Q: What surface does the binder cover on this target, a DUF1697 domain-containing protein from Bacteroidota?

Target: MADLKKLCESLGLKNVQTYIQSGNLIFELEQPEPISVLEARLQKAFSEAFGFGIPVLIRTAAEWADSIAKNPFLNEEHLDIDRLHLTCLKELPSPDLLEKIKTFQYLPDRFEIVGRDVFIFCAAGYGTSKLVNSFFESKLKTQATTRNWKTVMQLNEMIMNK

Starting minibinder: SSARRRRYYKKVKAYLKEMAGKGLNKRETHDFYIMFYRAARDGKLKDDKAFEKFFKELKKKAEEKLAAKAQ

A: It covers a mostly helical patch spanning target residues A61 to I81 and W149 to N161, mainly using its own first and second helices. All structures and binding outcomes here come from computational prediction, not measurement.

Q: With the starting design as the running best, what does K49A do?

A: Binder K49, in helix 3, has no lasting target contact. The mutant comes out about level in the prediction and is set aside. Alanine makes no steady contact either.

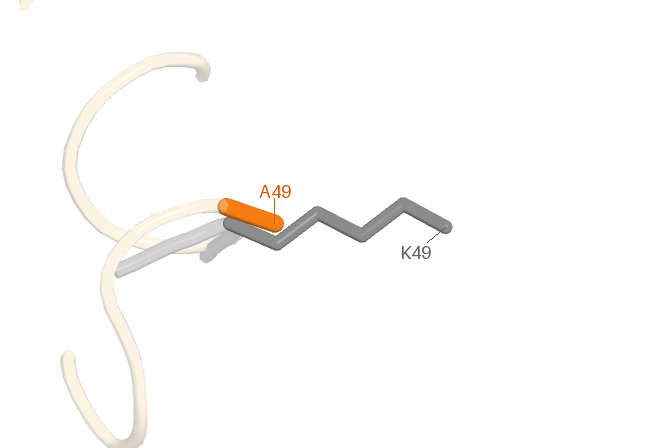
K49A has no target residue near enough to draw; close-ups show old side chains gray, new ones orange and target residues blue. Here and below, any dashes link polar atoms that lie close in one sampled model; the text follows the consensus of the predictions, so the two can differ.

Q: What about S2M+R6K+Y8L?

A: In helix 1, R6 rests on target M160, while S2 and Y8 have no steady partner. This mutant is a better predicted binder and becomes the running best. M2 reaches target A61, K6 stays on M160 and L8 remains free. Added nonpolar contact may help, though the changes are not separated.

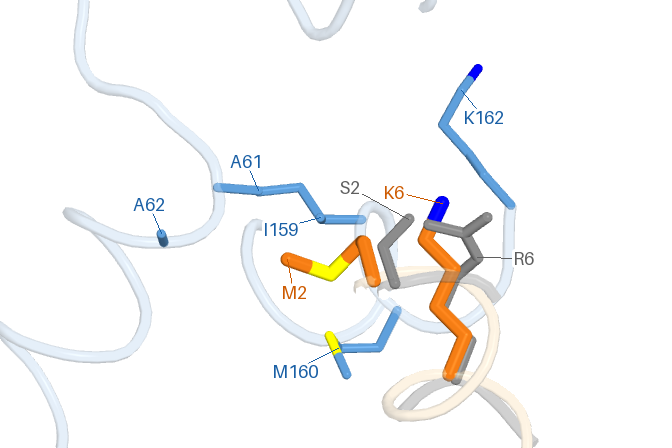
S2M and R6K near target A61, A62 and M160.

Q: And M2E?

A: M2 lies against target A61. The mutant underperforms in silico. Glutamate only grazes A61, and its charge probably suits that nonpolar spot poorly.

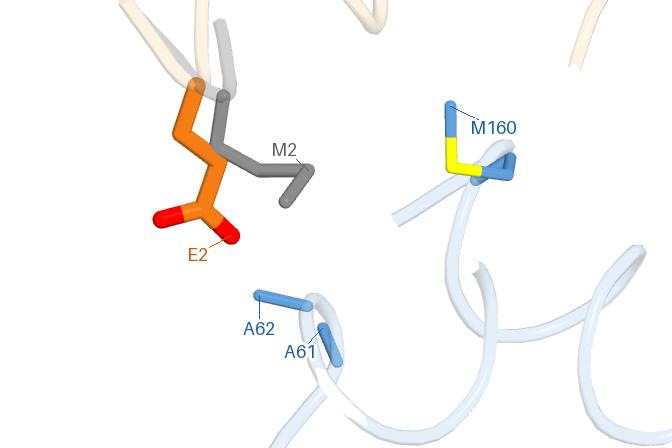
M2E near target A61, A62 and M160.

Q: How does K6Y+R38K+R41Q fare?

A: K6 touches target M160. In helix 2, R38 and R41 lie on target A69, and R38 hydrogen-bonds to its backbone and to N75. The mutant comes out far behind in the prediction. Y6 touches M160 and N161, Q41 shifts to D66, and K38 lacks the arginine's bonds. Binder Y37 also loses its bond to target N156. Lost hydrogen bonds may contribute, but no single change can be blamed.

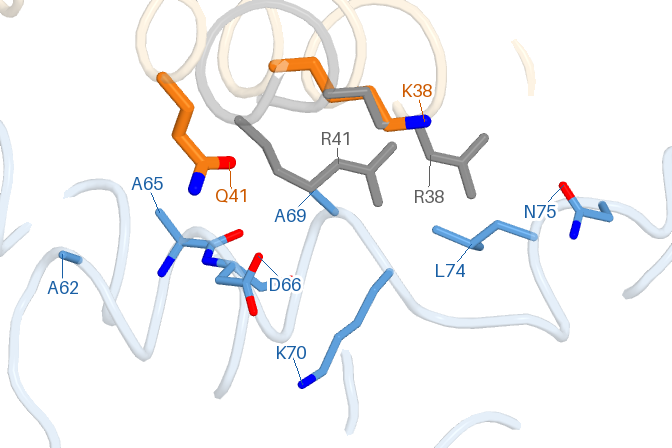
R38K and R41Q near target D66, A69 and N75.

Q: What does R41Y do?

A: R41 touches target A69. The mutant outperforms in silico and is the new running best. Tyrosine spreads across target D66, A69 and K70, so its broad ring probably covers this helix face better. Binder R5 also gains a salt bridge to D66.

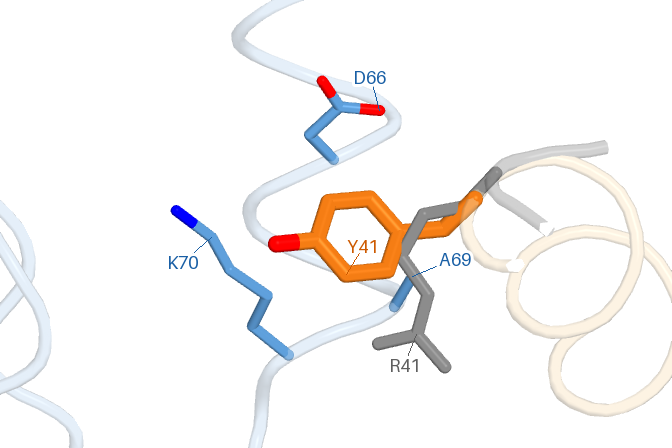
R41Y beside target D66, A69 and K70.

Q: And Y37I?

A: Y37, in helix 2, sits against target I68 and N156, hydrogen-bonding to the latter. The mutant is a much poorer predicted binder. Isoleucine touches A65 and I68 but misses N156, and binder M2 leaves target A61 and A62. A short, branched side chain seems unable to fill the ring's place.

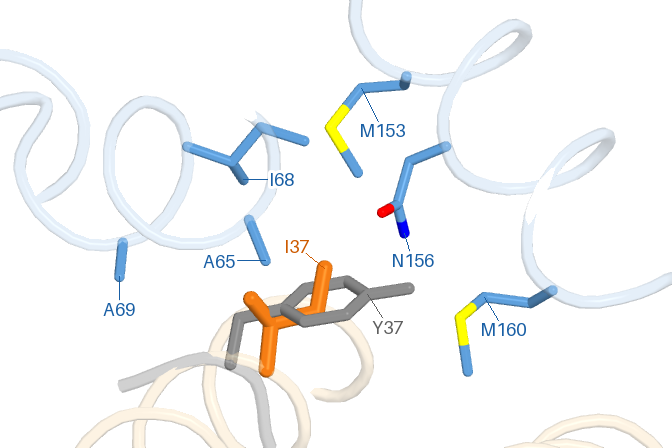
Y37I among target A65, I68 and N156.

Q: What happens with R38V?

A: R38 rests on target A69 and hydrogen-bonds to N75 and the backbones of A69 and N71. In silico, the mutant underperforms badly. Valine hardly reaches A69 and the binder shifts position, suggesting that the long polar side chain anchors it.

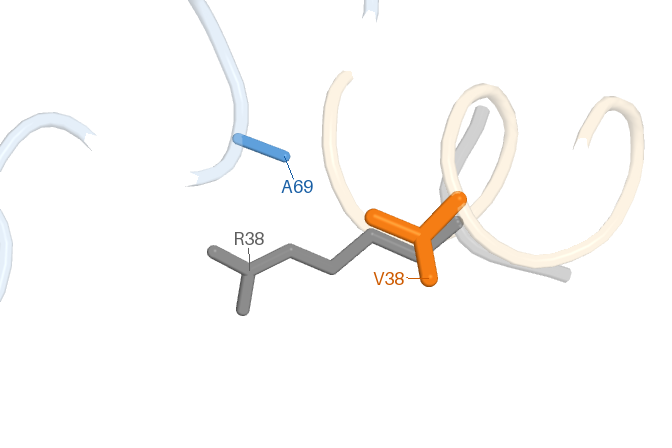
R38V near target A69, with the old binder laid onto the new pose.

Q: And R27K?

A: R27, in helix 2, touches target I81 and bonds to the L79 backbone. Predicted binding is about unchanged, so R27 stays. Lysine keeps only the I81 contact, so that bond appears dispensable.

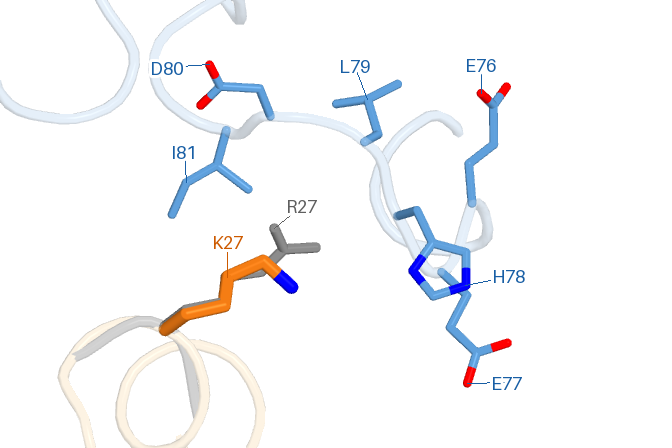
R27K beside target L79 and I81.

Q: What about R5L+Y37F+K60R?

A: R5, in helix 1, touches target M160 and forms a salt bridge with D66. Y37 meets I68 and bonds to N156, while K60, in helix 3, has no steady partner. The mutant comes out ahead in the prediction and becomes the running best. L5 keeps M160, R60 stays free, and F37 nestles among A65, I68, N156 and M160. Binder M2 reaches M160 too. Wider nonpolar packing plausibly outweighs the lost polar links, though the credit belongs to the set.

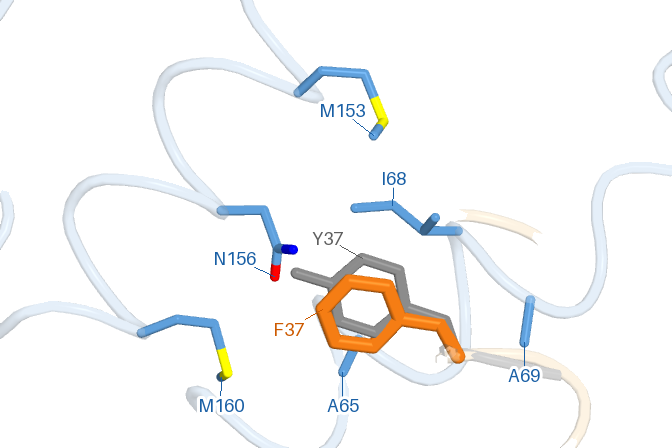
Y37F among target A65, I68, N156 and M160.

Q: How does L5F+K6R+R27Q do?

A: L5 and K6 lie on target M160; R27 touches I81 and bonds to the E77 and L79 backbones. This mutant is a poorer predicted binder. F5 adds A65, R6 bonds to the I159 backbone, and Q27 keeps only I81. Binder M2 and F37 both lose M160, so the bulkier F5 may crowd them.

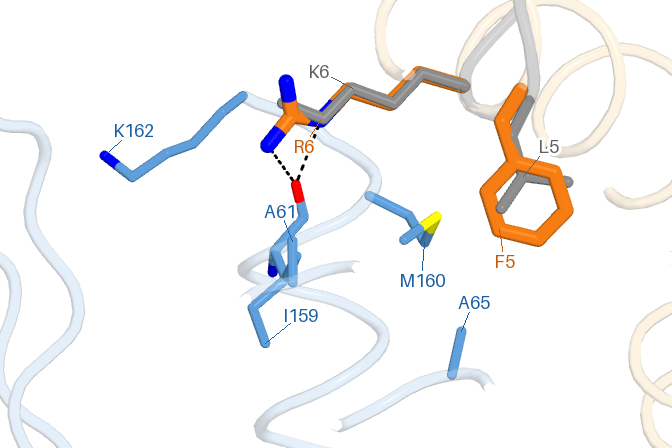
L5F and K6R near target A65, I159 and M160.

Q: And Y9L+K13Y+F37H?

A: In helix 1, Y9 touches target M160 and K13 bonds to N161; F37 sits among A65, I68, N156 and M160. The prediction puts the mutant far behind. L9 keeps M160, Y13 trades the N161 bond for contact with E157, and H37 bonds to N156 but loses A65 and M160. Thinner nonpolar packing is one possible cause.

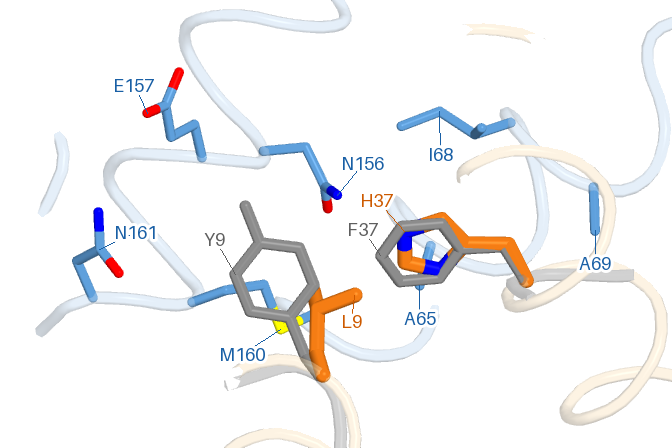
Y9L and F37H near target I68, N156 and M160.

Q: What does M2A+K6R+Y41R do?

A: M2 touches target A61, A62 and M160, K6 touches M160, and Y41 covers D66, A69 and K70. The mutant underperforms by a wide margin in silico. A2 has no steady partner, R41 keeps only A69, and R6 bonds to the I159 backbone. Lost coverage at positions 2 and 41 is the likely cost, consistent with their single changes.

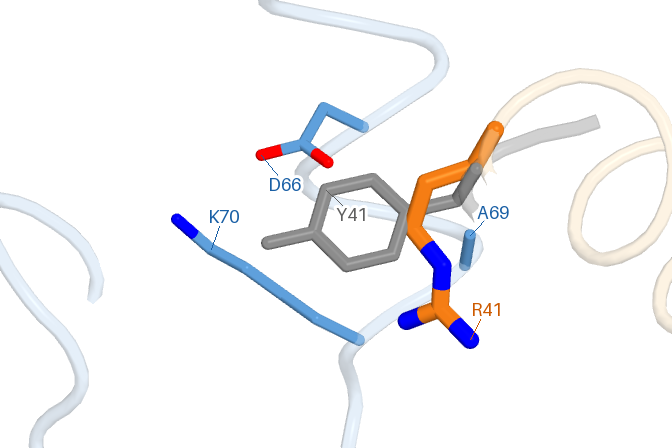
Y41R beside target D66, A69 and K70.

Q: What about R38K alone?

A: R38 lies on target A69, bonding to N75 and the A69 and N71 backbones. The mutant roughly ties in the prediction, and R38 stays. Lysine drops the backbone bonds but keeps the A69 contact and N75 bond, which apparently suffice.

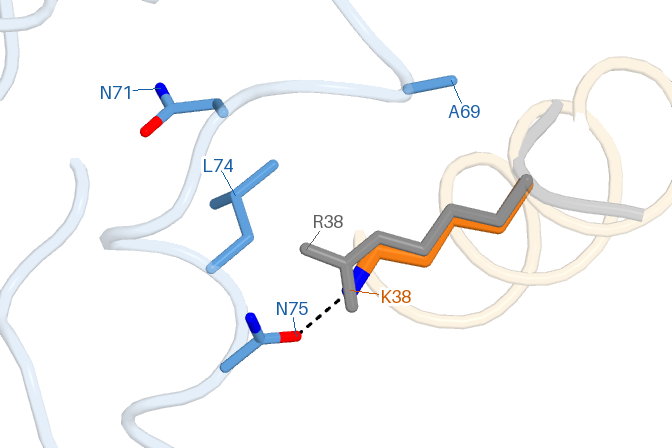
R38K near target A69, N71 and N75.

Q: And I34V+F37D+Y41R?

A: I34, in helix 2, touches target L74 and M153. F37 sits among A65, I68, N156 and M160, and Y41 covers D66, A69 and K70. The result is a far poorer predicted binder. V34 loses M153, D37 has only a bond to N156, and R41 keeps only A69. Binder M2 also comes away. Together the changes probably strip out too much nonpolar contact.

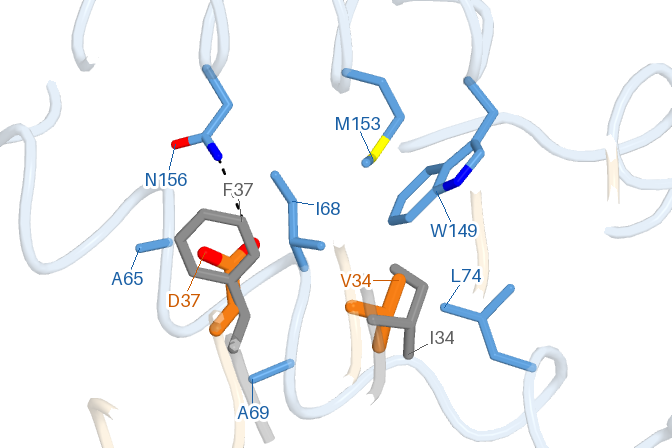
I34V and F37D near target L74, M153 and N156.

Q: How does R38L fare?

A: R38 has its target A69 contact and bonds to A69, N71 and N75. The mutant falls far behind in the prediction. Leucine still touches A69, but its side chain cannot hydrogen-bond. Alongside valine and lysine, this suggests the position needs a long, positively charged side chain reaching N75.

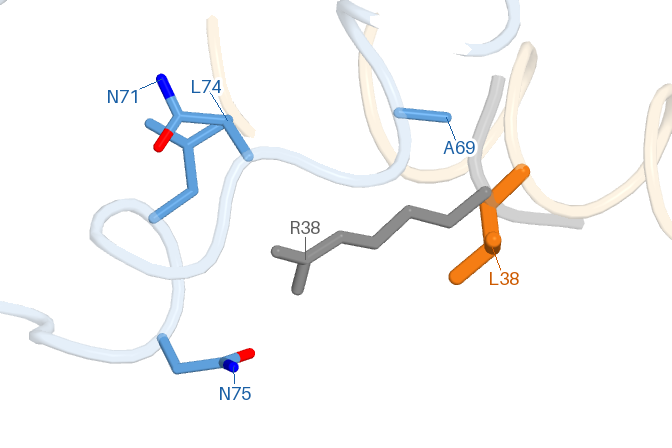
R38L near target A69, N71 and N75.

Q: And K6R+K11V+T29V?

A: K6 touches target M160, while K11 in helix 1 and T29 in helix 2 have no steady partner. The mutant performs about the same in silico and is not kept. Both valines stay free, and R6's bond to the target I159 backbone brings no evident gain.

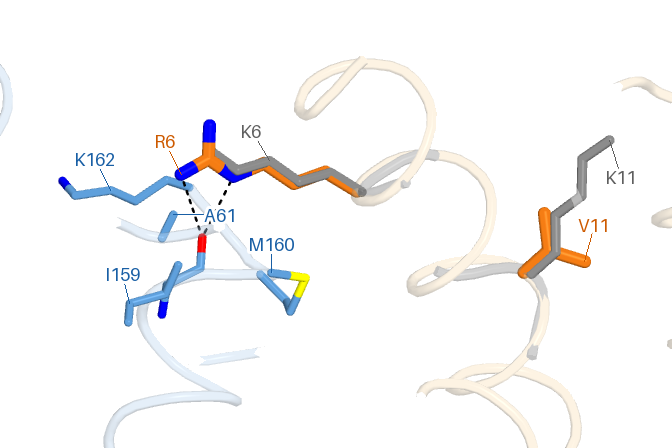
K6R and K11V, with target I159, M160 and K162.

Q: Which design is best overall?

A: The one carrying S2M+R5L+R6K+Y8L+Y37F+R41Y+K60R. It is a far better predicted binder than the start, with a confidently modelled interface.

Final sequence: SMARLKRLYKKVKAYLKEMAGKGLNKRETHDFYIMFFRAAYDGKLKDDKAFEKFFKELKRKAEEKLAAKAQ

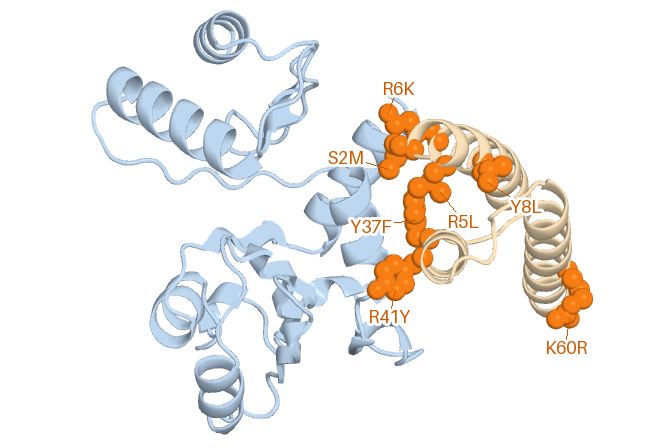
The final complex, with target pale blue, binder pale orange and side chains differing from the start as orange spheres.

Q: What does this target want from a binder?

A: The predictions favor nonpolar coverage around target M160, supplied by binder M2, L5, Y9 and F37, with lysine or arginine at position 6. They favor a large hydrophobic ring at 37, between target I68 and N156, tyrosine at 41 across D66, A69 and K70, and arginine or lysine at 38 reaching N75. Binder H30 and I34 cover target L74 and M153, and K10 and K13 meet N161, though none is changed alone. Position 27 accepts lysine as well as arginine.

The predictions disfavor glutamate at 2, isoleucine at 37, and valine or leucine at 38. Histidine or aspartate at 37 also looks unfavorable despite bonding to N156, although both appear only alongside other changes.